Scientist: The target is glycine--tRNA ligase from a Desulfobacterales bacterium.

Target sequence: MADTDLLFKFFDSYEAEAKRVTGEGLILPAYDYVLKCSHTFNVLDARGAISVTERTGFISRVRNLARLVAQGYLKQREEMDYPLKSKAAACEKE

Starting binder: MSDWMKDLLRMLTELGLAIAKAMGDPKKEKKVEKLAKKADKIADDDDSDPESVYDILKKILKVLQ

A model of the two together, with the target as the first chain:
Amino acid sequence: MADTDLLFKFFDSYEAEAKRVTGEGLILPAYDYVLKCSHTFNVLDARGAISVTERTGFISRVRNLARLVAQGYLKQREEMDYPLKSKAAACEKE
Amino acid sequence: MSDWMKDLLRMLTELGLAIAKAMGDPKKEKKVEKLAKKADKIADDDDSDPESVYDILKKILKVLQ
């Protein structure tokens, strides 16, 4: 079965790649790397390789990656397809 | 499965669905919506294995590609 030290290195590499390709606008590869991070974390956690203190940190890192990918894609679409503006500026009261 | 794992898997499912909606391809969006509903149902089941959800998430990625 895979070595836990190697799995921790895979997680770090997947995280780095997710960030890199998100910055390049390659959102589908980014989503793939986020899924790989999350799955690697789940394998490590299921094997008992992650302490309670460490678990909170890994969860936050995966959540942060997902947020970065989502924000990067939405920003890219907004800039390319249509710049949406809020209509709240037309606030007139009677 | 634990509450924190359910939340994490739901977030990943929502991300896939958000990407599908932003692509503007109705056929892909409809396929991803079906897969997302299945993933959420499995994640709600306390006795389910997270691997079953990851299998669906990989299918979502395949549809998006």

Colleague: All structures and binding outcomes here are computed predictions, not measurements.

Scientist: The first round puts G16A into the binder, where Gly16 only grazes the target's Tyr31. What happens?

Colleague: The predicted effect is negative, so the starting design remains our template, the best so far. Alanine makes no more of that contact, and there may be little room for its methyl group.

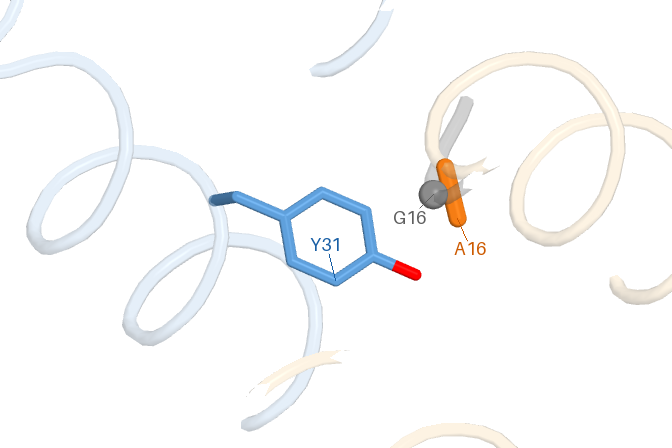
G16A beside Tyr31, with the old residue gray, the new one orange and the target blue. Here and below, any dashes link polar atoms that lie close in one sampled model; the description keeps to bonds found in a majority of the models.

Scientist: And L8M with Y54W? Leu8 lies against target Phe41 and Val62, while Tyr54 hydrogen-bonds to target Ser38 and touches His39 and Asn42.

Colleague: The pair scores below the template. Met8 trades Phe41 for target Ile59, and Trp54 keeps its neighbors but loses the hydrogen bonds. Either change could be responsible.

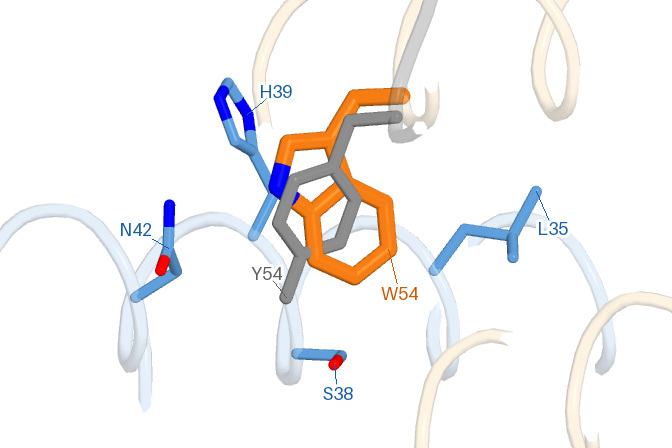
Y54W with target Ser38, His39 and Asn42.

Scientist: What about W4L and M5Q? Trp4 covers target Phe41, Asp45, Arg55 and Ile59, and Met5 meets Asn42.

Colleague: This is computed to be unfavorable. Gln5 hydrogen-bonds to Asn42, but Leu4 retains only Ile59, suggesting that leucine is too small to span that patch.

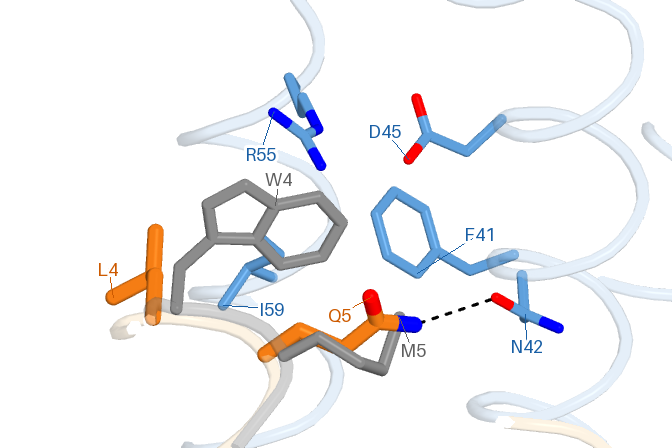
W4L and M5Q with target Phe41, Asn42, Asp45, Arg55 and Ile59.

Scientist: Suppose Y54L alone replaces the tyrosine bonded to target Ser38.

Colleague: That is predicted to be very damaging. Leucine still touches Ser38 and His39, but its side chain cannot hydrogen-bond and no longer reaches Asn42. This polar patch probably needs a polar partner.

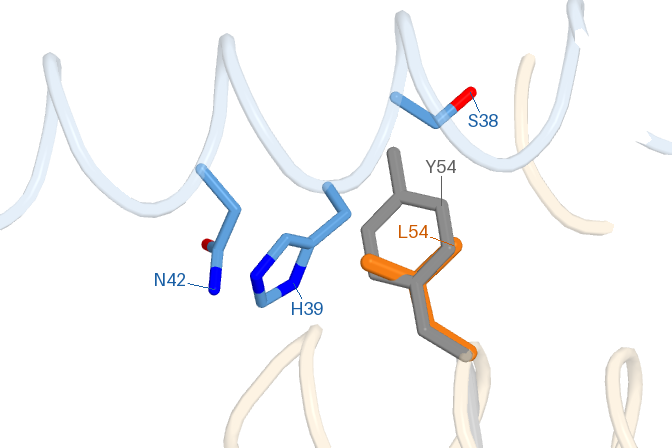
Y54L with target Ser38, His39 and Asn42, the old binder overlaid on the new pose.

Scientist: Next come M11P and I19V. Met11 contacts target Arg63 and Ala66, and Ile19 contacts Ile27, Tyr31 and Tyr73.

Colleague: The calculation strongly disfavors them, and cannot place the binder reliably. Proline may disrupt the first helix, though valine's shorter reach could contribute.

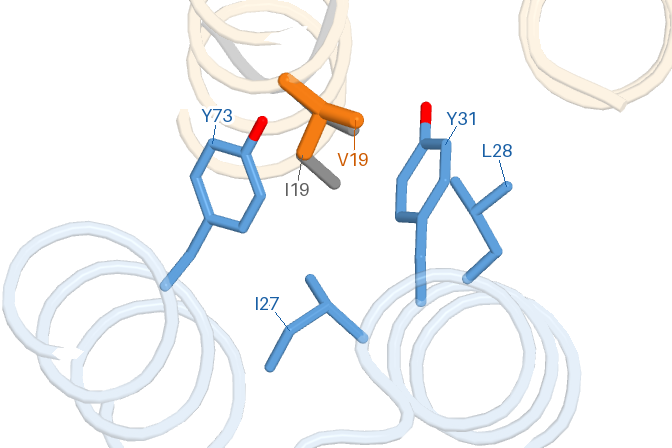
I19V with target Ile27, Leu28, Tyr31 and Tyr73.

Scientist: How do E51S and L64V fare? Glu51 hydrogen-bonds to target His39, and Leu64 rests on target Leu28.

Colleague: They score far below the template. Val64 keeps Leu28, whereas Ser51 loses His39 and merely brushes Asn42. That loss may outweigh a new salt bridge from binder Asp7 to target Arg63, but neither mutation is isolated.

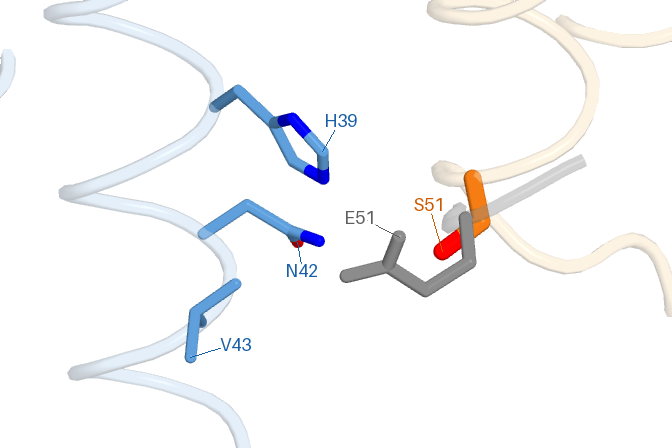
E51S with target His39, Asn42 and Val43.

Scientist: The binder's terminal Gln65 hardly reaches target Leu28. What does Q65Y do?

Colleague: Its predicted effect is negative. Tyr65 settles against Leu28, and binder Leu64 picks up target Tyr31, so the contacts don't explain the decline.

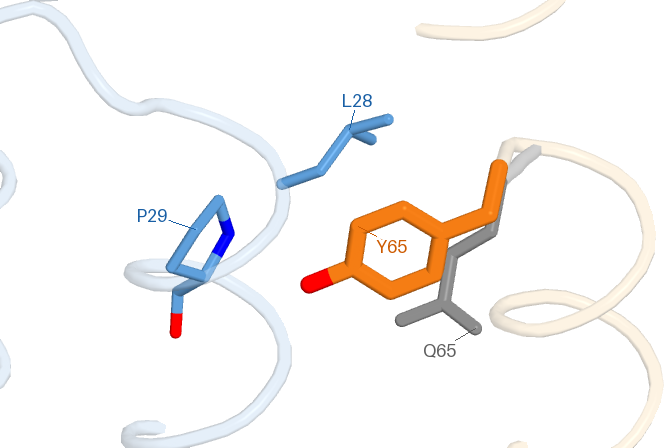
Q65Y with target Leu28 and Pro29.

Scientist: And L12K? Leu12 sits against target Leu35 and shares a backbone hydrogen bond with Tyr31.

Colleague: It is computed to be highly unfavorable, with no dependable binding arrangement. The likely cost is burying a charge against a largely hydrophobic surface.

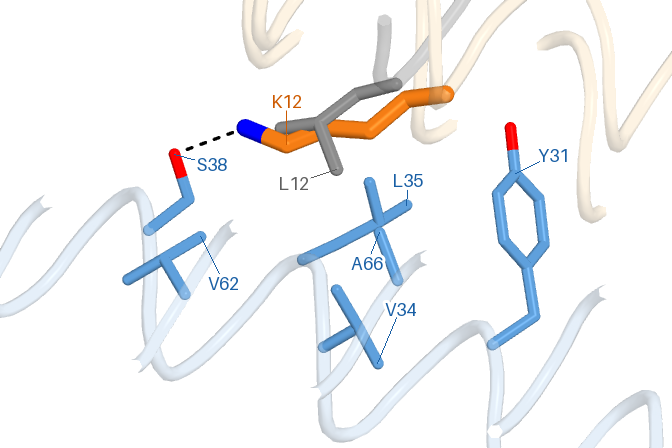
L12K with target Tyr31, Val34, Leu35 and Val62.

Scientist: Take M5F with L57M. Met5 touches target Asn42, and Leu57 touches target Leu35.

Colleague: Together they are predicted to be severely damaging. Met57 adds target Tyr31, but Phe5 only skims Ser38 and Asn42. Binder Trp4 loses Asp45 and Arg55, and binder Leu8 loses Phe41, perhaps because the first helix shifts.

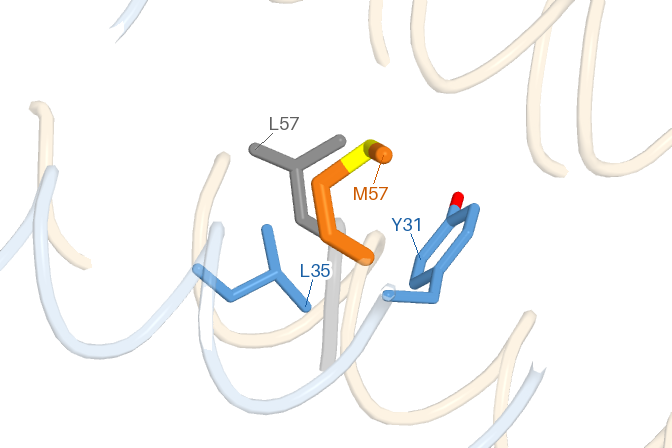
L57M with target Tyr31 and Leu35.

Scientist: Binder Leu15 nestles among target Tyr31, Ala66, Val69 and Ala70. What of L15F?

Colleague: It scores below the template. Phe15 keeps all but Ala66, and binder Leu8 again leaves target Phe41. The rigid ring probably fits this hollow less well.

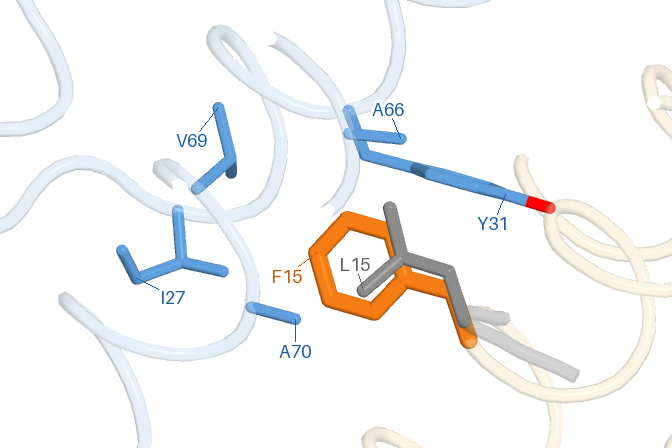
L15F with target Tyr31, Ala66, Val69 and Ala70.

Scientist: Now Y54H and L61I. Tyr54 bonds to target Ser38, and Leu61 leans on target Tyr31 and Asp32.

Colleague: The predicted effect is strongly negative. Ile61 adds target Leu35, while His54 keeps the bond to Ser38's side chain but loses its backbone and the Asn42 contact. Binder Trp4 and Leu8 also shed contacts, hinting at a wider shift.

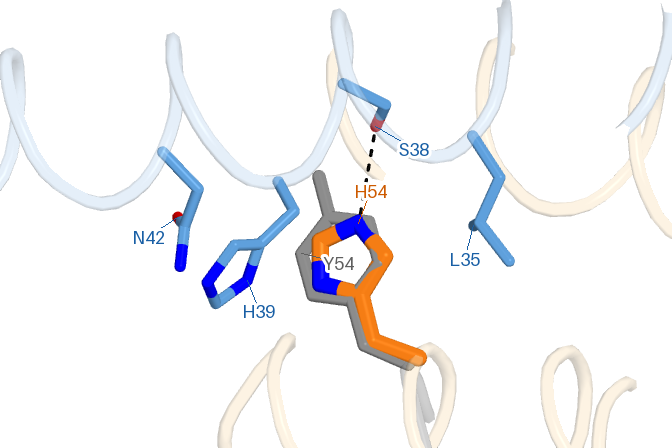
Y54H with target Leu35, Ser38, His39 and Asn42.

Scientist: What about K58F? Lys58 has no lasting contact with the target.

Colleague: The calculation favors it, and it becomes the template. Phe58 lies against target Leu35 and Lys36, plausibly extending the hydrophobic interface over the leucine and the lysine's carbon chain.

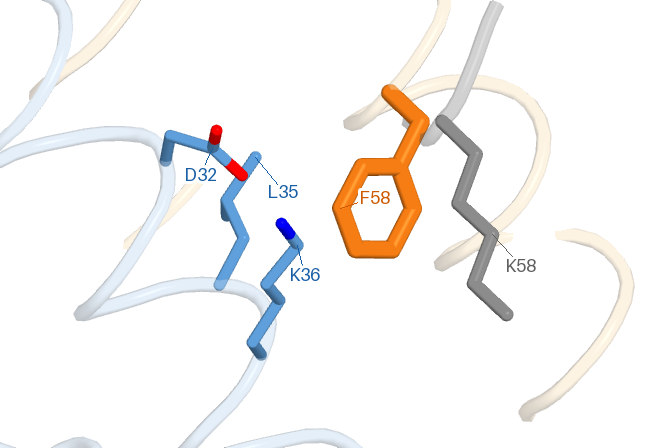
K58F with target Asp32, Leu35 and Lys36.

Scientist: Then W4Y with M11T? Trp4 occupies the target patch around Phe41, and Met11 touches target Arg63 and Ala66.

Colleague: This scores above the template, so both mutations are carried forward. Tyr4 still contacts Phe41, Arg55 and Ile59 and now hydrogen-bonds to target Asp45 and Arg55, while Thr11 bonds to Arg63. Hydroxyls seem to suit these charged neighbors, though the credit can't be divided.

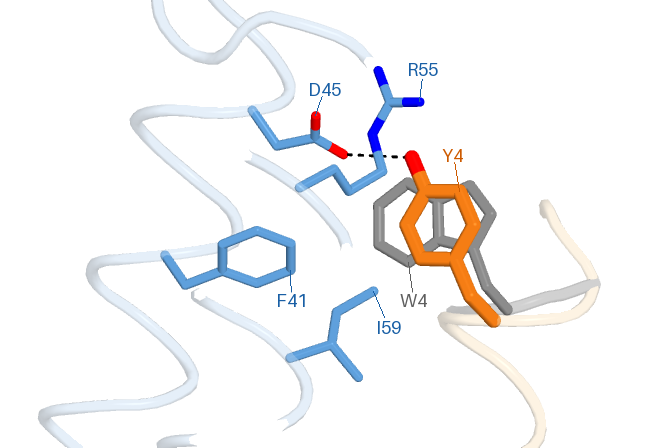
W4Y with target Phe41, Asp45, Arg55 and Ile59.

Scientist: Consider T13V with Y54H. Thr13 has no regular target partner, and Tyr54 still engages target Ser38, His39 and Asn42.

Colleague: The pair is strongly disfavored. Val13 stays out of contact, and His54 keeps those partners, even adding a bond to His39. Binder Tyr4 loses its bond to target Asp45, which hardly explains so large a drop.

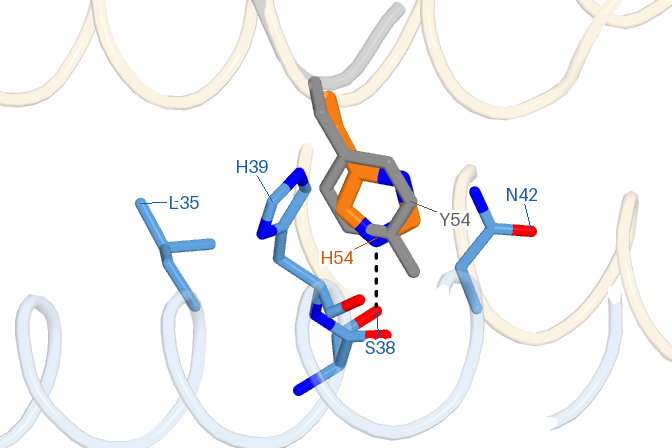
Y54H beside target Ser38, His39 and Asn42.

Scientist: What if Y54H comes with K6Q, at a lysine that also lacks a stable target contact?

Colleague: That is computed to be unfavorable. Gln6 finds no partner and His54 bonds as in the previous round. Binder Glu51 no longer nestles against target His39, a possible cost.

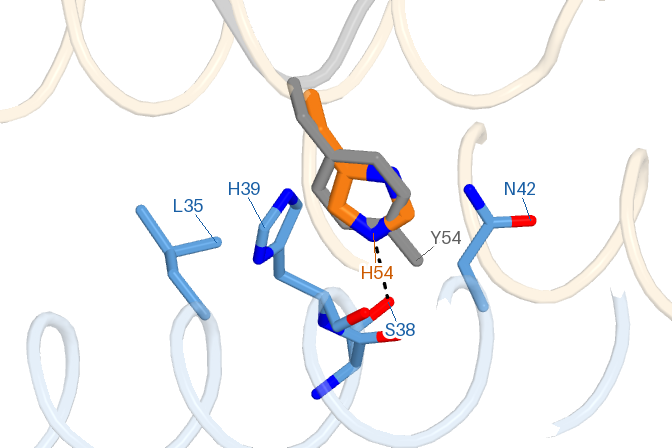
Y54H near target Leu35, Ser38 and His39.

Scientist: And Y54H with K37R? Lys37, in the binder's second helix, doesn't engage the target steadily.

Colleague: The predicted effect is negative. Arg37 stays unengaged and His54 holds the same partners, but binder Tyr4 loses its bonds to target Asp45 and Arg55, which may matter.

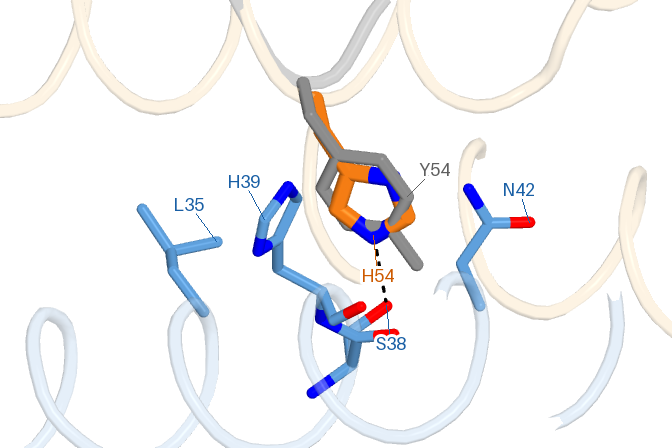
Y54H facing target Ser38, His39 and Asn42.

Scientist: How about Y54H by itself, changing only the ring against target Ser38?

Colleague: It scores below the template. His54 bonds to Ser38 and His39, while binder Glu51 loses its packing against the latter. Histidine is thus a liability by itself, perhaps because its smaller ring fills the site less well.

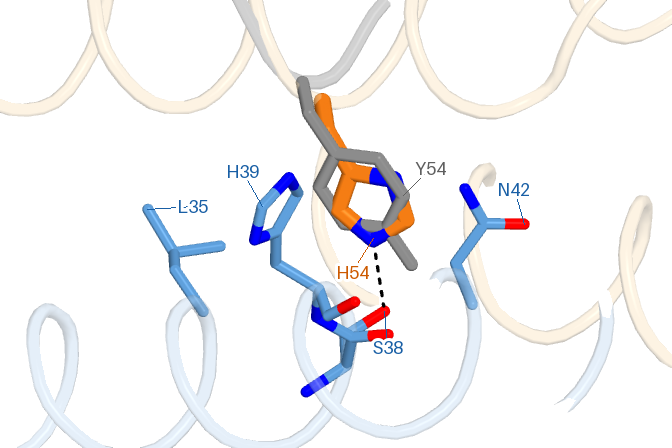
Y54H alone, with target Ser38, His39 and Asn42.

Scientist: What do S2P and K59Q do? Neither Ser2 nor Lys59 touches the target consistently.

Colleague: They are predicted to be advantageous and join the template. Neither new residue gains a partner, so contacts offer no explanation. Proline might stiffen the loop leading into the first helix, but that is conjecture.

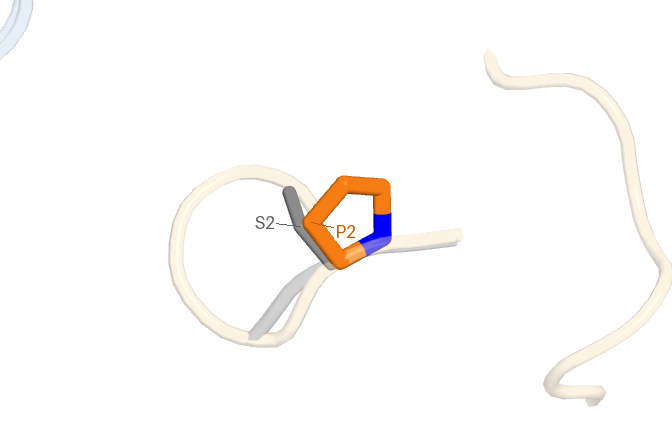
S2P, with no target residue near enough to draw.

Scientist: And G16K with A22W? Gly16 grazes target Tyr31, and Ala22 rests against target Tyr73.

Colleague: These score far below the template, and the binder's placement becomes uncertain. Either bulky replacement could crowd the interface, consistent with even alanine being disfavored at position 16.

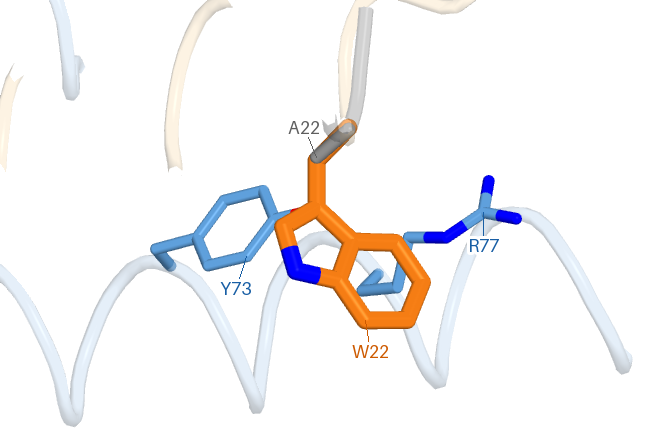
A22W with target Tyr73 and Arg77, the variant overlaid on the earlier design's pose.

Scientist: Which design comes out best?

Colleague: The one carrying S2P, W4Y, M11T, K58F and K59Q. It scores far above the start, with a confidently predicted interface.

Final binder: MPDYMKDLLRTLTELGLAIAKAMGDPKKEKKVEKLAKKADKIADDDDSDPESVYDILFQILKVLQ

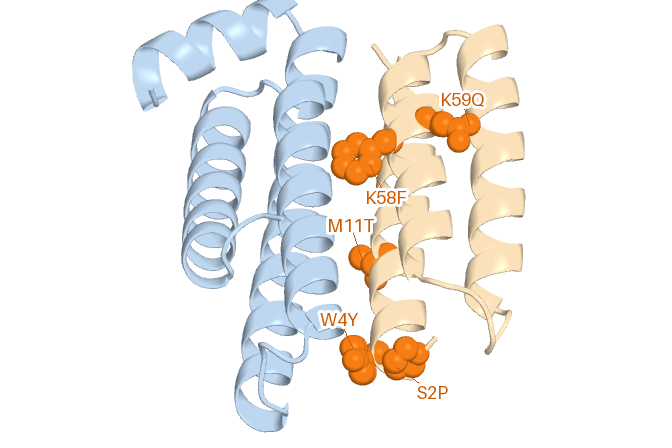
The final complex, with the target pale blue, the binder pale orange and the changed side chains as orange spheres.

Scientist: So what does this target want from a binder?

Colleague: The predictions favor a hydrophobic center, with binder Leu12, Leu15, Ile19, Leu57 and Leu61 around target Tyr31 and Leu35. Binder Phe58 extends it toward target Lys36, and binder Leu8 covers target Phe41 and Val62.

At the polar patches they favor hydrogen bonding: binder Tyr54 with target Ser38, Glu51 with His39 and, judged only as a pair, Tyr4 with Asp45 and Arg55 plus Thr11 with Arg63. Tyrosine is preferred at position 54 over both leucine and histidine.

They argue against lysine at binder position 12, extra bulk at 15 or 16 and tyrosine at 65. Less certainly, since these came in pairs, they disfavor proline within the first helix, a small aliphatic side chain at 4 and a large one at 22.